The target was a DUF2635 domain-containing protein from Alphaproteobacteria.

Target sequence: MTRLYVKPAEGRTLRDPERGYEAVLPSGKHVPRTNYWLRRIKHGDAIEAKPPKPEKPAKATSAKKED

Starting minibinder: SNLAYVDKMMARALDKVGKKNGASPEQIKILKEALKVVEAQPDEPEAEVVAAYAKKQGVSDADAARLAKIFDLVNMLPPGQDEEELN

All complexes were modelled, so the structures and binding outcomes are predictions, not measurements.

## Mutant 1

Glu39Lys/Asp72His/Pro78Ala edited three binder residues. Glu39 in helix 2 had hydrogen-bonded to target His43, Asp72 in helix 4 to target Tyr21, and loop residue Pro78 had grazed the target's Arg33–Asn35. Predicted affinity increased, making this the running best. Lys39 lay against target His43 and His72 brushed target Pro17, but both hydrogen bonds were gone. The contacts did not explain the gain.

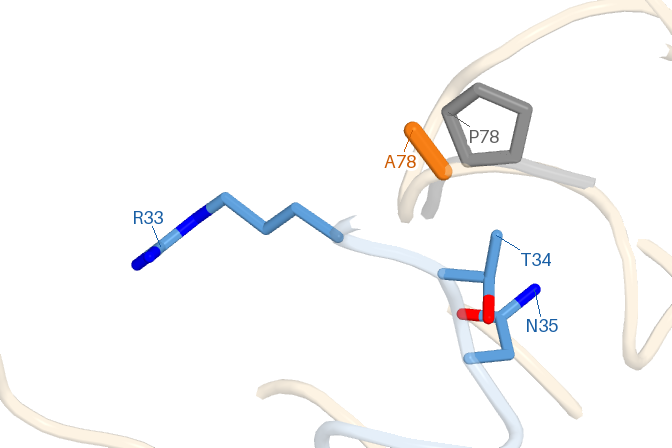
Pro78Ala beside target Arg33, Thr34 and Asn35, with the old side chain gray, the new one orange and target residues blue. Here and below, any dashes link polar atoms that lie close in one sampled model; a bond that most other predictions lack is treated as absent in the text.

## Mutant 2

Ala78Leu/Pro79Ser changed the binder loop after helix 4, where Ala78 skimmed target Arg33–Asn35 and Pro79 rested on target Leu38. Predicted binding was much weaker, and no reliable pose emerged. Serine lacks proline's rigid, nonpolar ring, which may have both shaped the loop and covered the leucine.

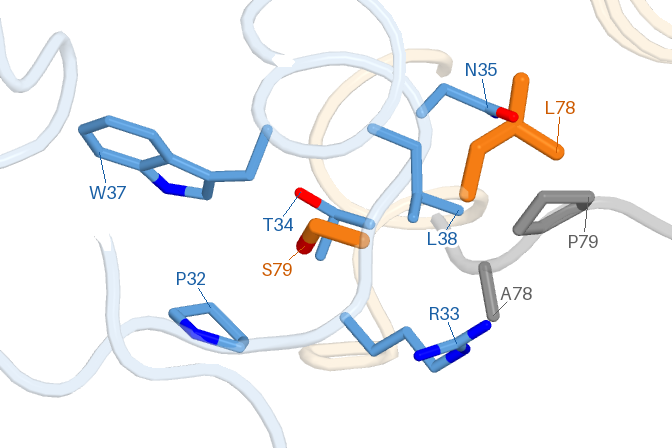
Pro79Ser and Ala78Leu, overlaid on the earlier pose, near target Thr34 and Leu38.

## Mutant 3

Leu3Tyr/Val6Met/Glu46Val altered binder helices 1 and 3. Leu3 had contacted target Ile41 and Lys42, Val6 target Leu38 and Arg39, and Glu46 had formed salt bridges with target Arg39 and Arg40. The modelled interface deteriorated sharply, leaving the binder's placement uncertain. Valine cannot pair with arginines, and the larger helix 1 residues may also have fitted poorly.

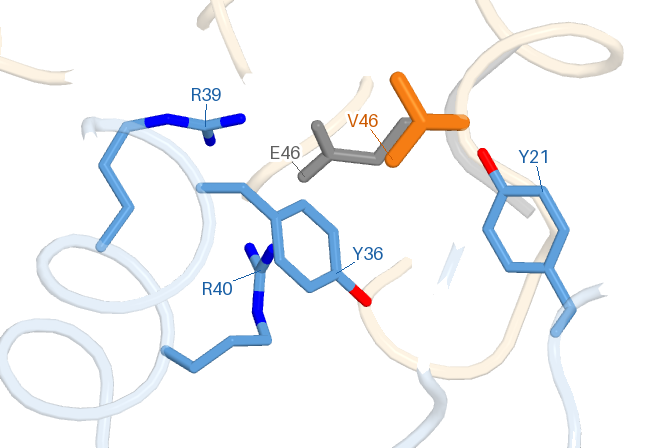
Glu46Val, overlaid on the earlier pose, near target Tyr36, Arg39 and Arg40.

## Mutant 4

Glu46Thr/Ala78Arg/Pro79Glu replaced the binder's partner for target Arg39 and Arg40, along with the loop pair beside target Arg33–Asn35 and Leu38. Predicted affinity was far lower, with no dependable pose. Threonine is too short and uncharged to replace the glutamate, and Glu79 would put charge beside a leucine; either could have contributed.

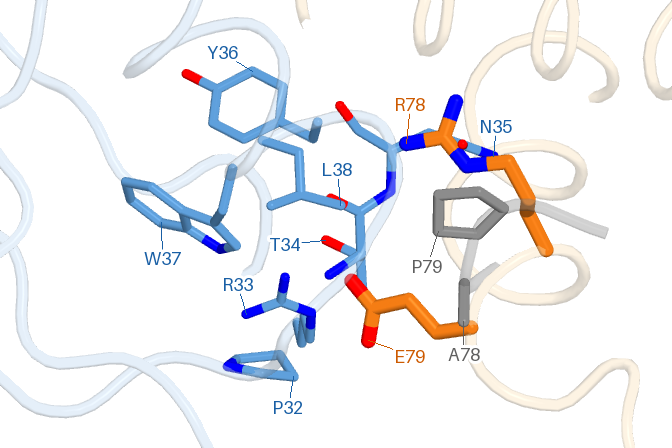
Pro79Glu and Ala78Arg, overlaid on the earlier pose, near target Arg33 and Leu38.

## Mutant 5

In Pro42Arg/Asn75Thr, the binder's loop proline had only skimmed target Asp45. Asn75 in helix 4 had hydrogen-bonded through its backbone to target Thr34, Asn35 and Tyr36, and also bonded to target Arg39. The predicted effect was strongly negative, and no trustworthy pose was found. A shorter, branched threonine may have disrupted that network.

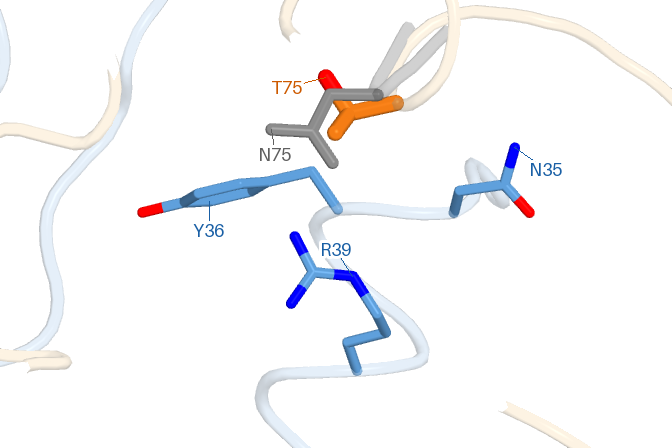
Asn75Thr, overlaid on the earlier pose, near target Asn35, Tyr36 and Arg39.

## Mutant 6

Asp43Asn/Pro45Val/Phe71Ile edited binder loop residues lying near target Thr13 and Arg15 (Asp43) and against target Tyr21 (Pro45), plus a helix 4 phenylalanine grazing target Arg39. Predicted affinity decreased. Asn43 bonded to the target's Thr13 backbone and Val45 still met Tyr21, but Ile71 had no stable contact and binder Met76 left target Tyr36. Phe71 may have helped position helix 4.

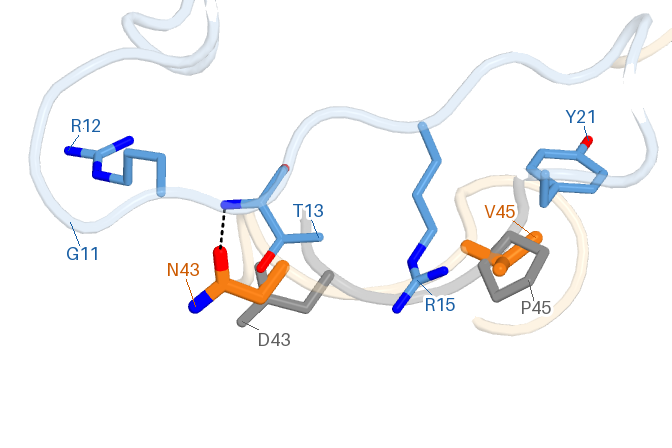
Asp43Asn and Pro45Val near target Thr13, Arg15 and Tyr21.

## Mutant 7

Ala78Arg/Glu85Asp changed the binder alanine at the edge of target Arg33–Asn35 and a helix 5 glutamate with no lasting target contact. Predicted binding was stronger, and this became the running best. Arg78 touched the same stretch just as lightly and Asp85 stayed clear, so the reason was not evident. The result did suggest that Arg78 had not been mutant 4's problem.

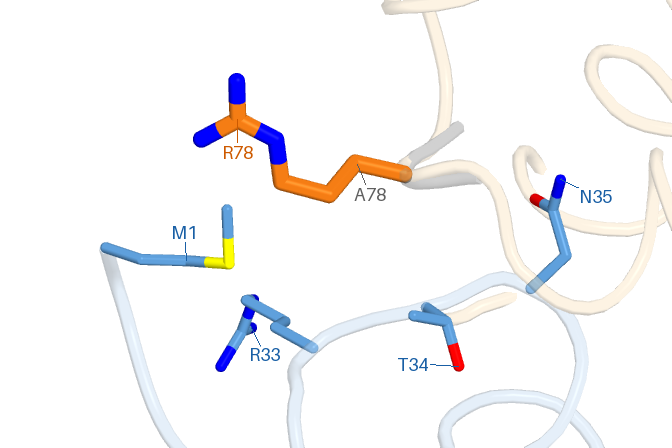
Ala78Arg near target Arg33, Thr34 and Asn35.

## Mutant 8

Pro45Arg/Phe71Val/Asn75His revisited the binder residues resting on target Tyr21, brushing target Arg39, and bonding to both Thr34–Tyr36 and Arg39. Predicted affinity fell steeply. Arg45 still met target Tyr21, while Val71 lost contact. His75 kept the backbone bonds but lost the one to target Arg39, suggesting that asparagine's amide offered something histidine's ring could not.

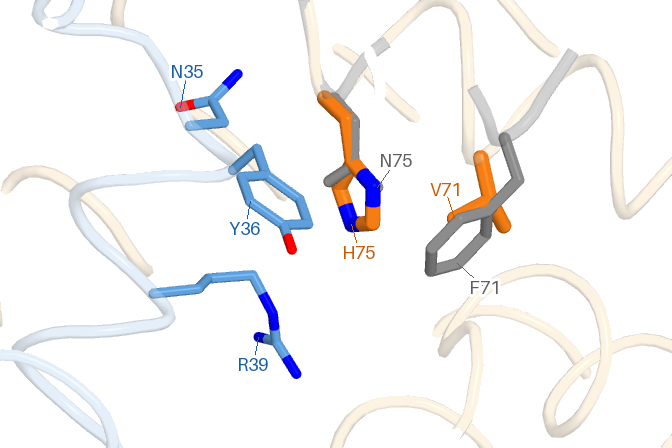
Asn75His and Phe71Val near target Asn35, Tyr36 and Arg39.

## Mutant 9

Lys39Glu/Phe71Trp restored the binder's original glutamate where lysine lay on target His43, and enlarged the ring near target Arg39. The modelled interface deteriorated greatly. Glu39 regained its hydrogen bond to target His43, Trp71 remained peripheral, and binder Met10 lost its contact with target Arg39. Tryptophan's bulk may have disturbed the surrounding helices.

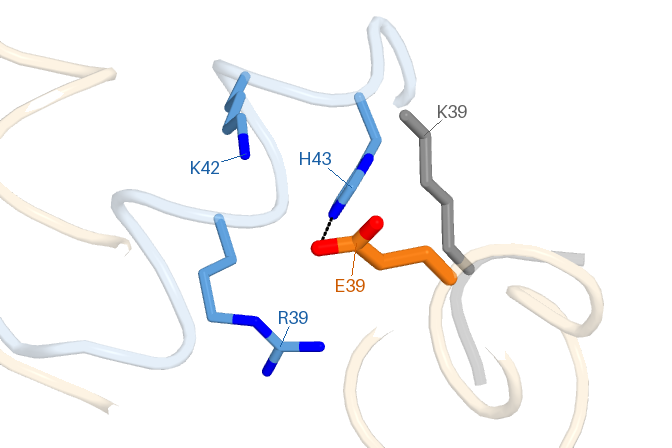
Lys39Glu near target Arg39, Lys42 and His43.

## Mutant 10

Leu3Met/Lys39Asp/Arg78Pro replaced binder residues touching target Ile41 and Lys42, His43, and Arg33–Asn35, respectively. Predicted binding was far weaker. Met3 no longer reached target Ile41, a possible cost. Asp39 formed salt bridges with target Arg39 and Lys42 and a hydrogen bond to His43, so added charge pairs did not ensure a better prediction.

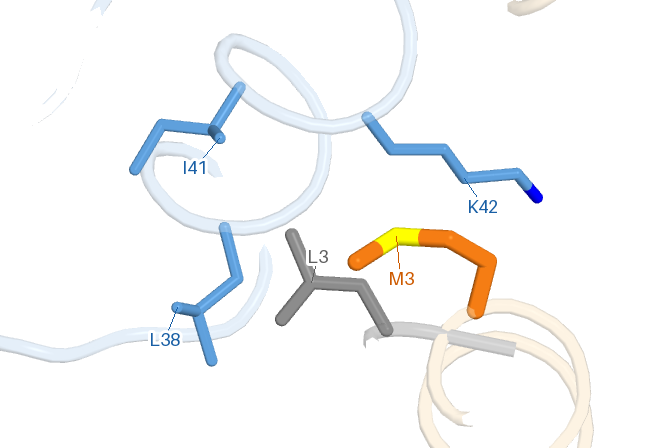
Leu3Met near target Leu38, Ile41 and Lys42.

## Mutant 11

Leu3Phe/Ala4Arg/Ala47Gln enlarged three binder side chains. Leu3 had sat against target Ile41 and Lys42, while Ala4 skimmed target Lys42 and Ala47, in helix 3, target Tyr21. Predicted affinity dropped heavily, and the pose was unresolved. As in mutant 3, an aromatic ring at position 3 may have been too bulky, and Arg4 could have repelled the target's lysine.

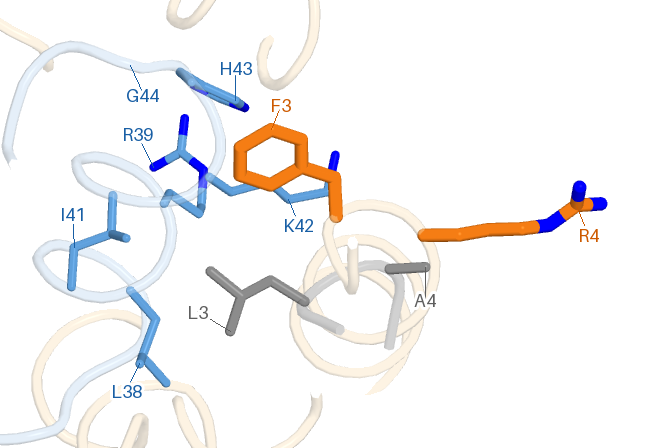
Leu3Phe and Ala4Arg, overlaid on the earlier pose, near target Leu38, Ile41 and Lys42.

## Mutant 12

Ala47Val/Pro79Phe put larger hydrophobic residues where the binder grazed target Tyr21 and covered target Leu38. The predicted effect was severely negative, with no convincing pose. Polar, acidic and aromatic replacements for Pro79 had now fared alike, hinting that its backbone constraint mattered, although each came with other edits.

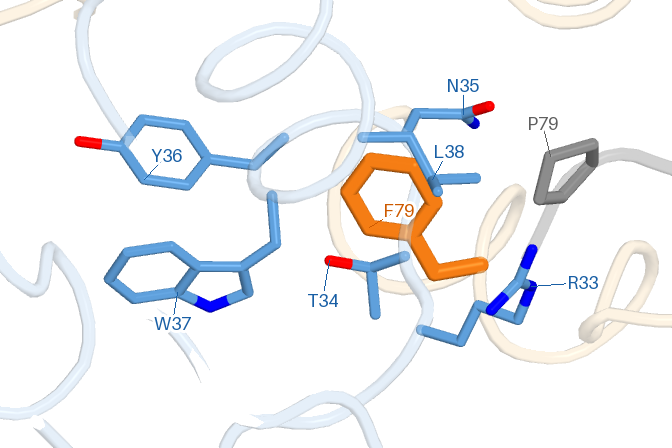
Pro79Phe, overlaid on the earlier pose, near target Thr34 and Leu38.

## Mutant 13

Val38Ala/Ala47Tyr/Leu77Lys edited binder residues lightly touching target Arg39 (Val38, helix 2) and Tyr21 (Ala47), and a loop leucine whose backbone bonded to target Asn35. The modelled interface improved, and all three edits entered the running best.

Tyr47 lay against target Tyr21 and hydrogen-bonded to it through its backbone. Lys77 preserved the Asn35 bonds, which needed only its main chain. Binder Asp7 gained a salt bridge to target Arg39 and a hydrogen bond to His43, and binder Asp43 bonded to the target's Thr13 backbone. Aromatic contact and room freed by Ala38 may both have helped, but neither was isolated.

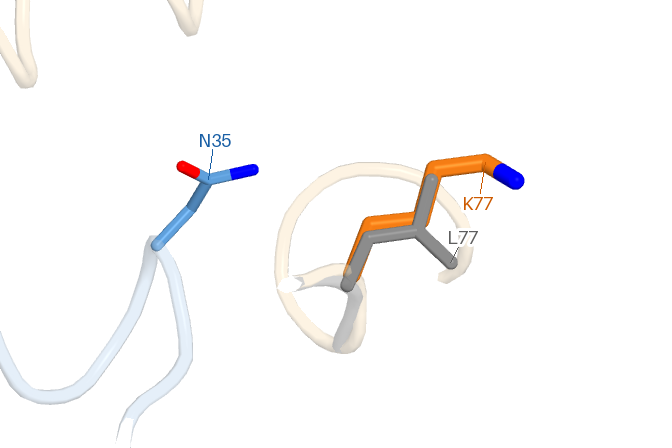
Leu77Lys beside target Asn35.

## Mutant 14

Asp15Glu/Asn21His/Arg78Ala changed two binder helix 1 residues away from the interface and the arginine skimming target Arg33–Asn35. Predicted affinity was essentially unchanged, so the running best stood. Ala78 made the same light contact and the other two remained clear, suggesting that the arginine was dispensable here.

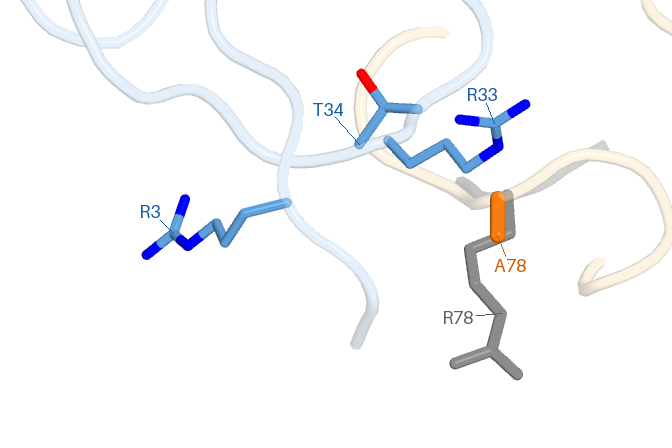
Arg78Ala near target Arg33 and Thr34.

## Mutant 15

Gln27Glu/Lys39Glu/Asn87Gln combined two binder positions lacking steady target contact with a charge reversal at the lysine on target His43. Predicted affinity was much lower. Glu39 still touched that histidine, but binder Asp7 lost its bonds to target Arg39 and His43. Glu39 was the likeliest cause, perhaps because two acids competed for one patch.

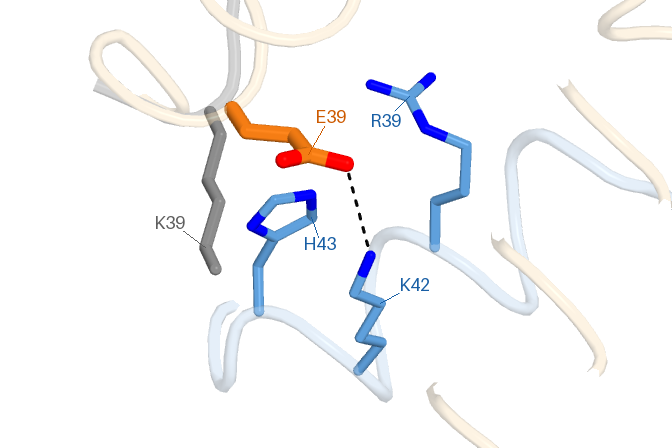
Lys39Glu beside target His43, with Arg39 and Lys42 nearby.

## Mutant 16

Glu44Asn/Pro45Asp/Phe71Lys altered binder Glu44, which brushed target Arg15; Pro45, which rested on target Arg15 and Tyr21; and Phe71, near target Arg39. Predicted binding weakened drastically, and the binder could not be placed reliably. Losing the proline may have loosened the loop, while lysine was probably a poor substitute for a nonpolar ring near an arginine.

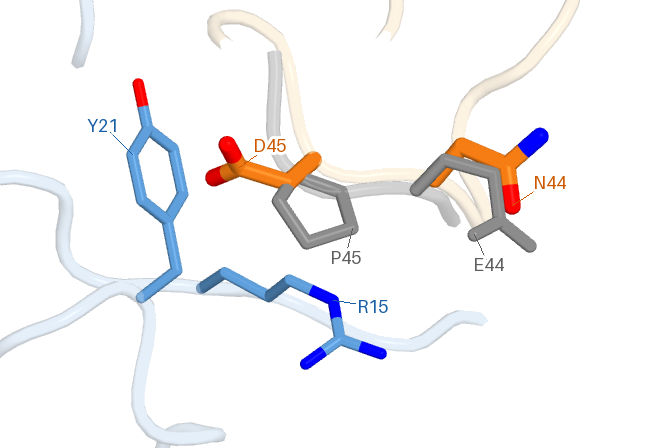
Pro45Asp and Glu44Asn, overlaid on the earlier pose, near target Arg15 and Tyr21.

## Mutant 17

Ala38Val/Phe71Trp added bulk at two binder positions on the fringe of target Arg39. The predicted effect was strongly negative. Both stayed marginal contacts, but binder Asp7 lost its bonds to target Arg39 and His43, and binder Leu35 came away from that arginine. Crowding may have shifted the residues that held it.

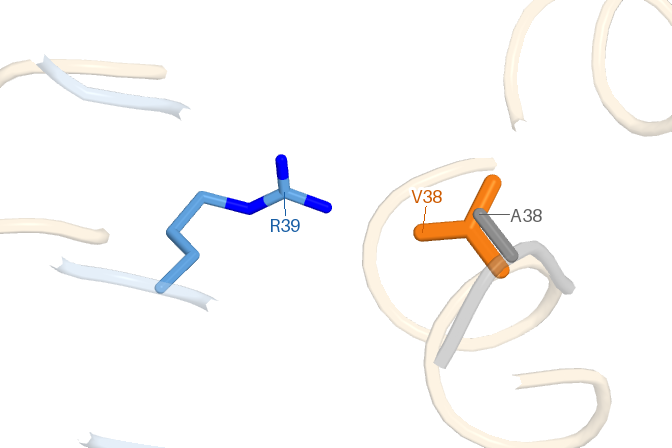
Ala38Val near target Arg39.

## Mutant 18

Pro42Met/Phe71Leu replaced the binder proline skimming target Thr13 and Asp45 and the phenylalanine skimming target Arg39. The modelled interface deteriorated substantially. Met42 made no stable contact, while Leu71 still grazed the arginine. Binder Leu3 lost target Leu38 and Ile41, and binder Asp7 its Arg39 salt bridge. These indirect losses suggested a structural role for one or both original residues.

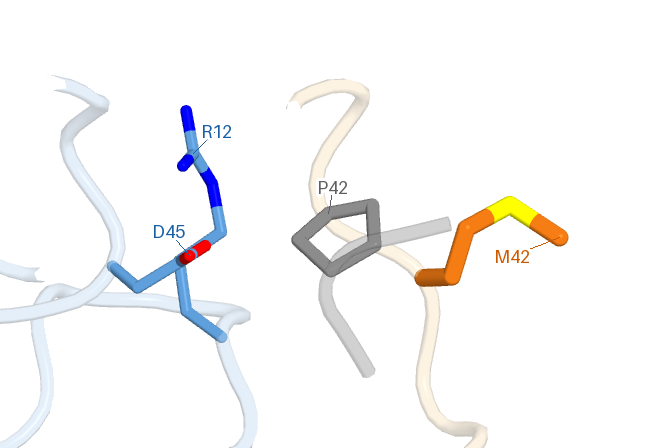
Pro42Met near target Arg12 and Asp45.

## Mutant 19

Met10Phe/Lys39Glu changed the binder's helix 1 methionine against target Asn35 and Arg39, and its lysine against target His43. Predicted affinity was lower. Phe10 kept both contacts and Glu39 bonded to target His43 through its backbone, but binder Leu3 lost target Leu38 and Ile41, and binder Val6 lost target Arg39. The stiffer ring or the added acid may have displaced helix 1.

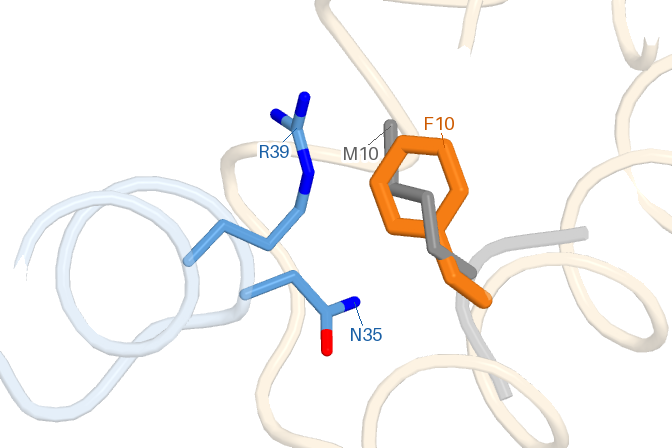
Met10Phe near target Asn35 and Arg39.

## The best design and what the target favors

Mutant 13 was the overall best, with a confidently modelled interface and much stronger predicted binding than the start. It carried Val38Ala/Glu39Lys/Ala47Tyr/Asp72His/Leu77Lys/Pro78Arg/Glu85Asp.

Final sequence: SNLAYVDKMMARALDKVGKKNGASPEQIKILKEALKVAKAQPDEPEYEVVAAYAKKQGVSDADAARLAKIFHLVNMKRPGQDEEDLN

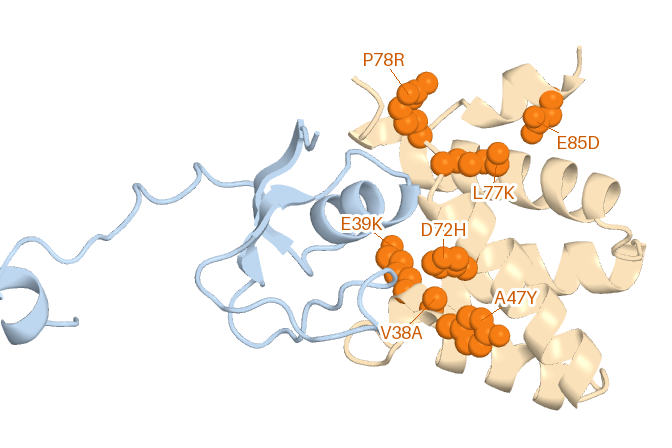
The final complex, with the target pale blue, the binder pale orange and side chains differing from the start as orange spheres.

No edit was tested alone, so these preferences are inferred. The predictions favored surrounding target Arg39 with the binder's acidic Asp7 and Glu46, the amide of Asn75, and nonpolar Val6, Met10 and Leu35. Asp7 also paired with target Lys42, and Glu46 with target Arg40. Target Leu38 and Ile41 suited modest nonpolar residues, with binder Leu3 on both and Val6 and Pro79 on Leu38.

Target Thr34–Tyr36 was held by backbone bonds from binder Val74, Asn75 and Lys77. Target Tyr21 suited the rings of binder Pro45 and Tyr47, while binder His72 and Met76 covered target Pro17. Beside target His43, the predictions favored lysine at binder position 39, with a small alanine at 38.

They disfavored an acid at binder position 39, aromatics at 3, and replacing Glu46, Asn75 or the prolines at 42, 45 and 79. Every mutant that replaced binder Phe71 also had weaker predicted binding, despite its slight target contact. The predictions thus favored preserving the residues that appeared to shape the binder over simply adding bonds to the target.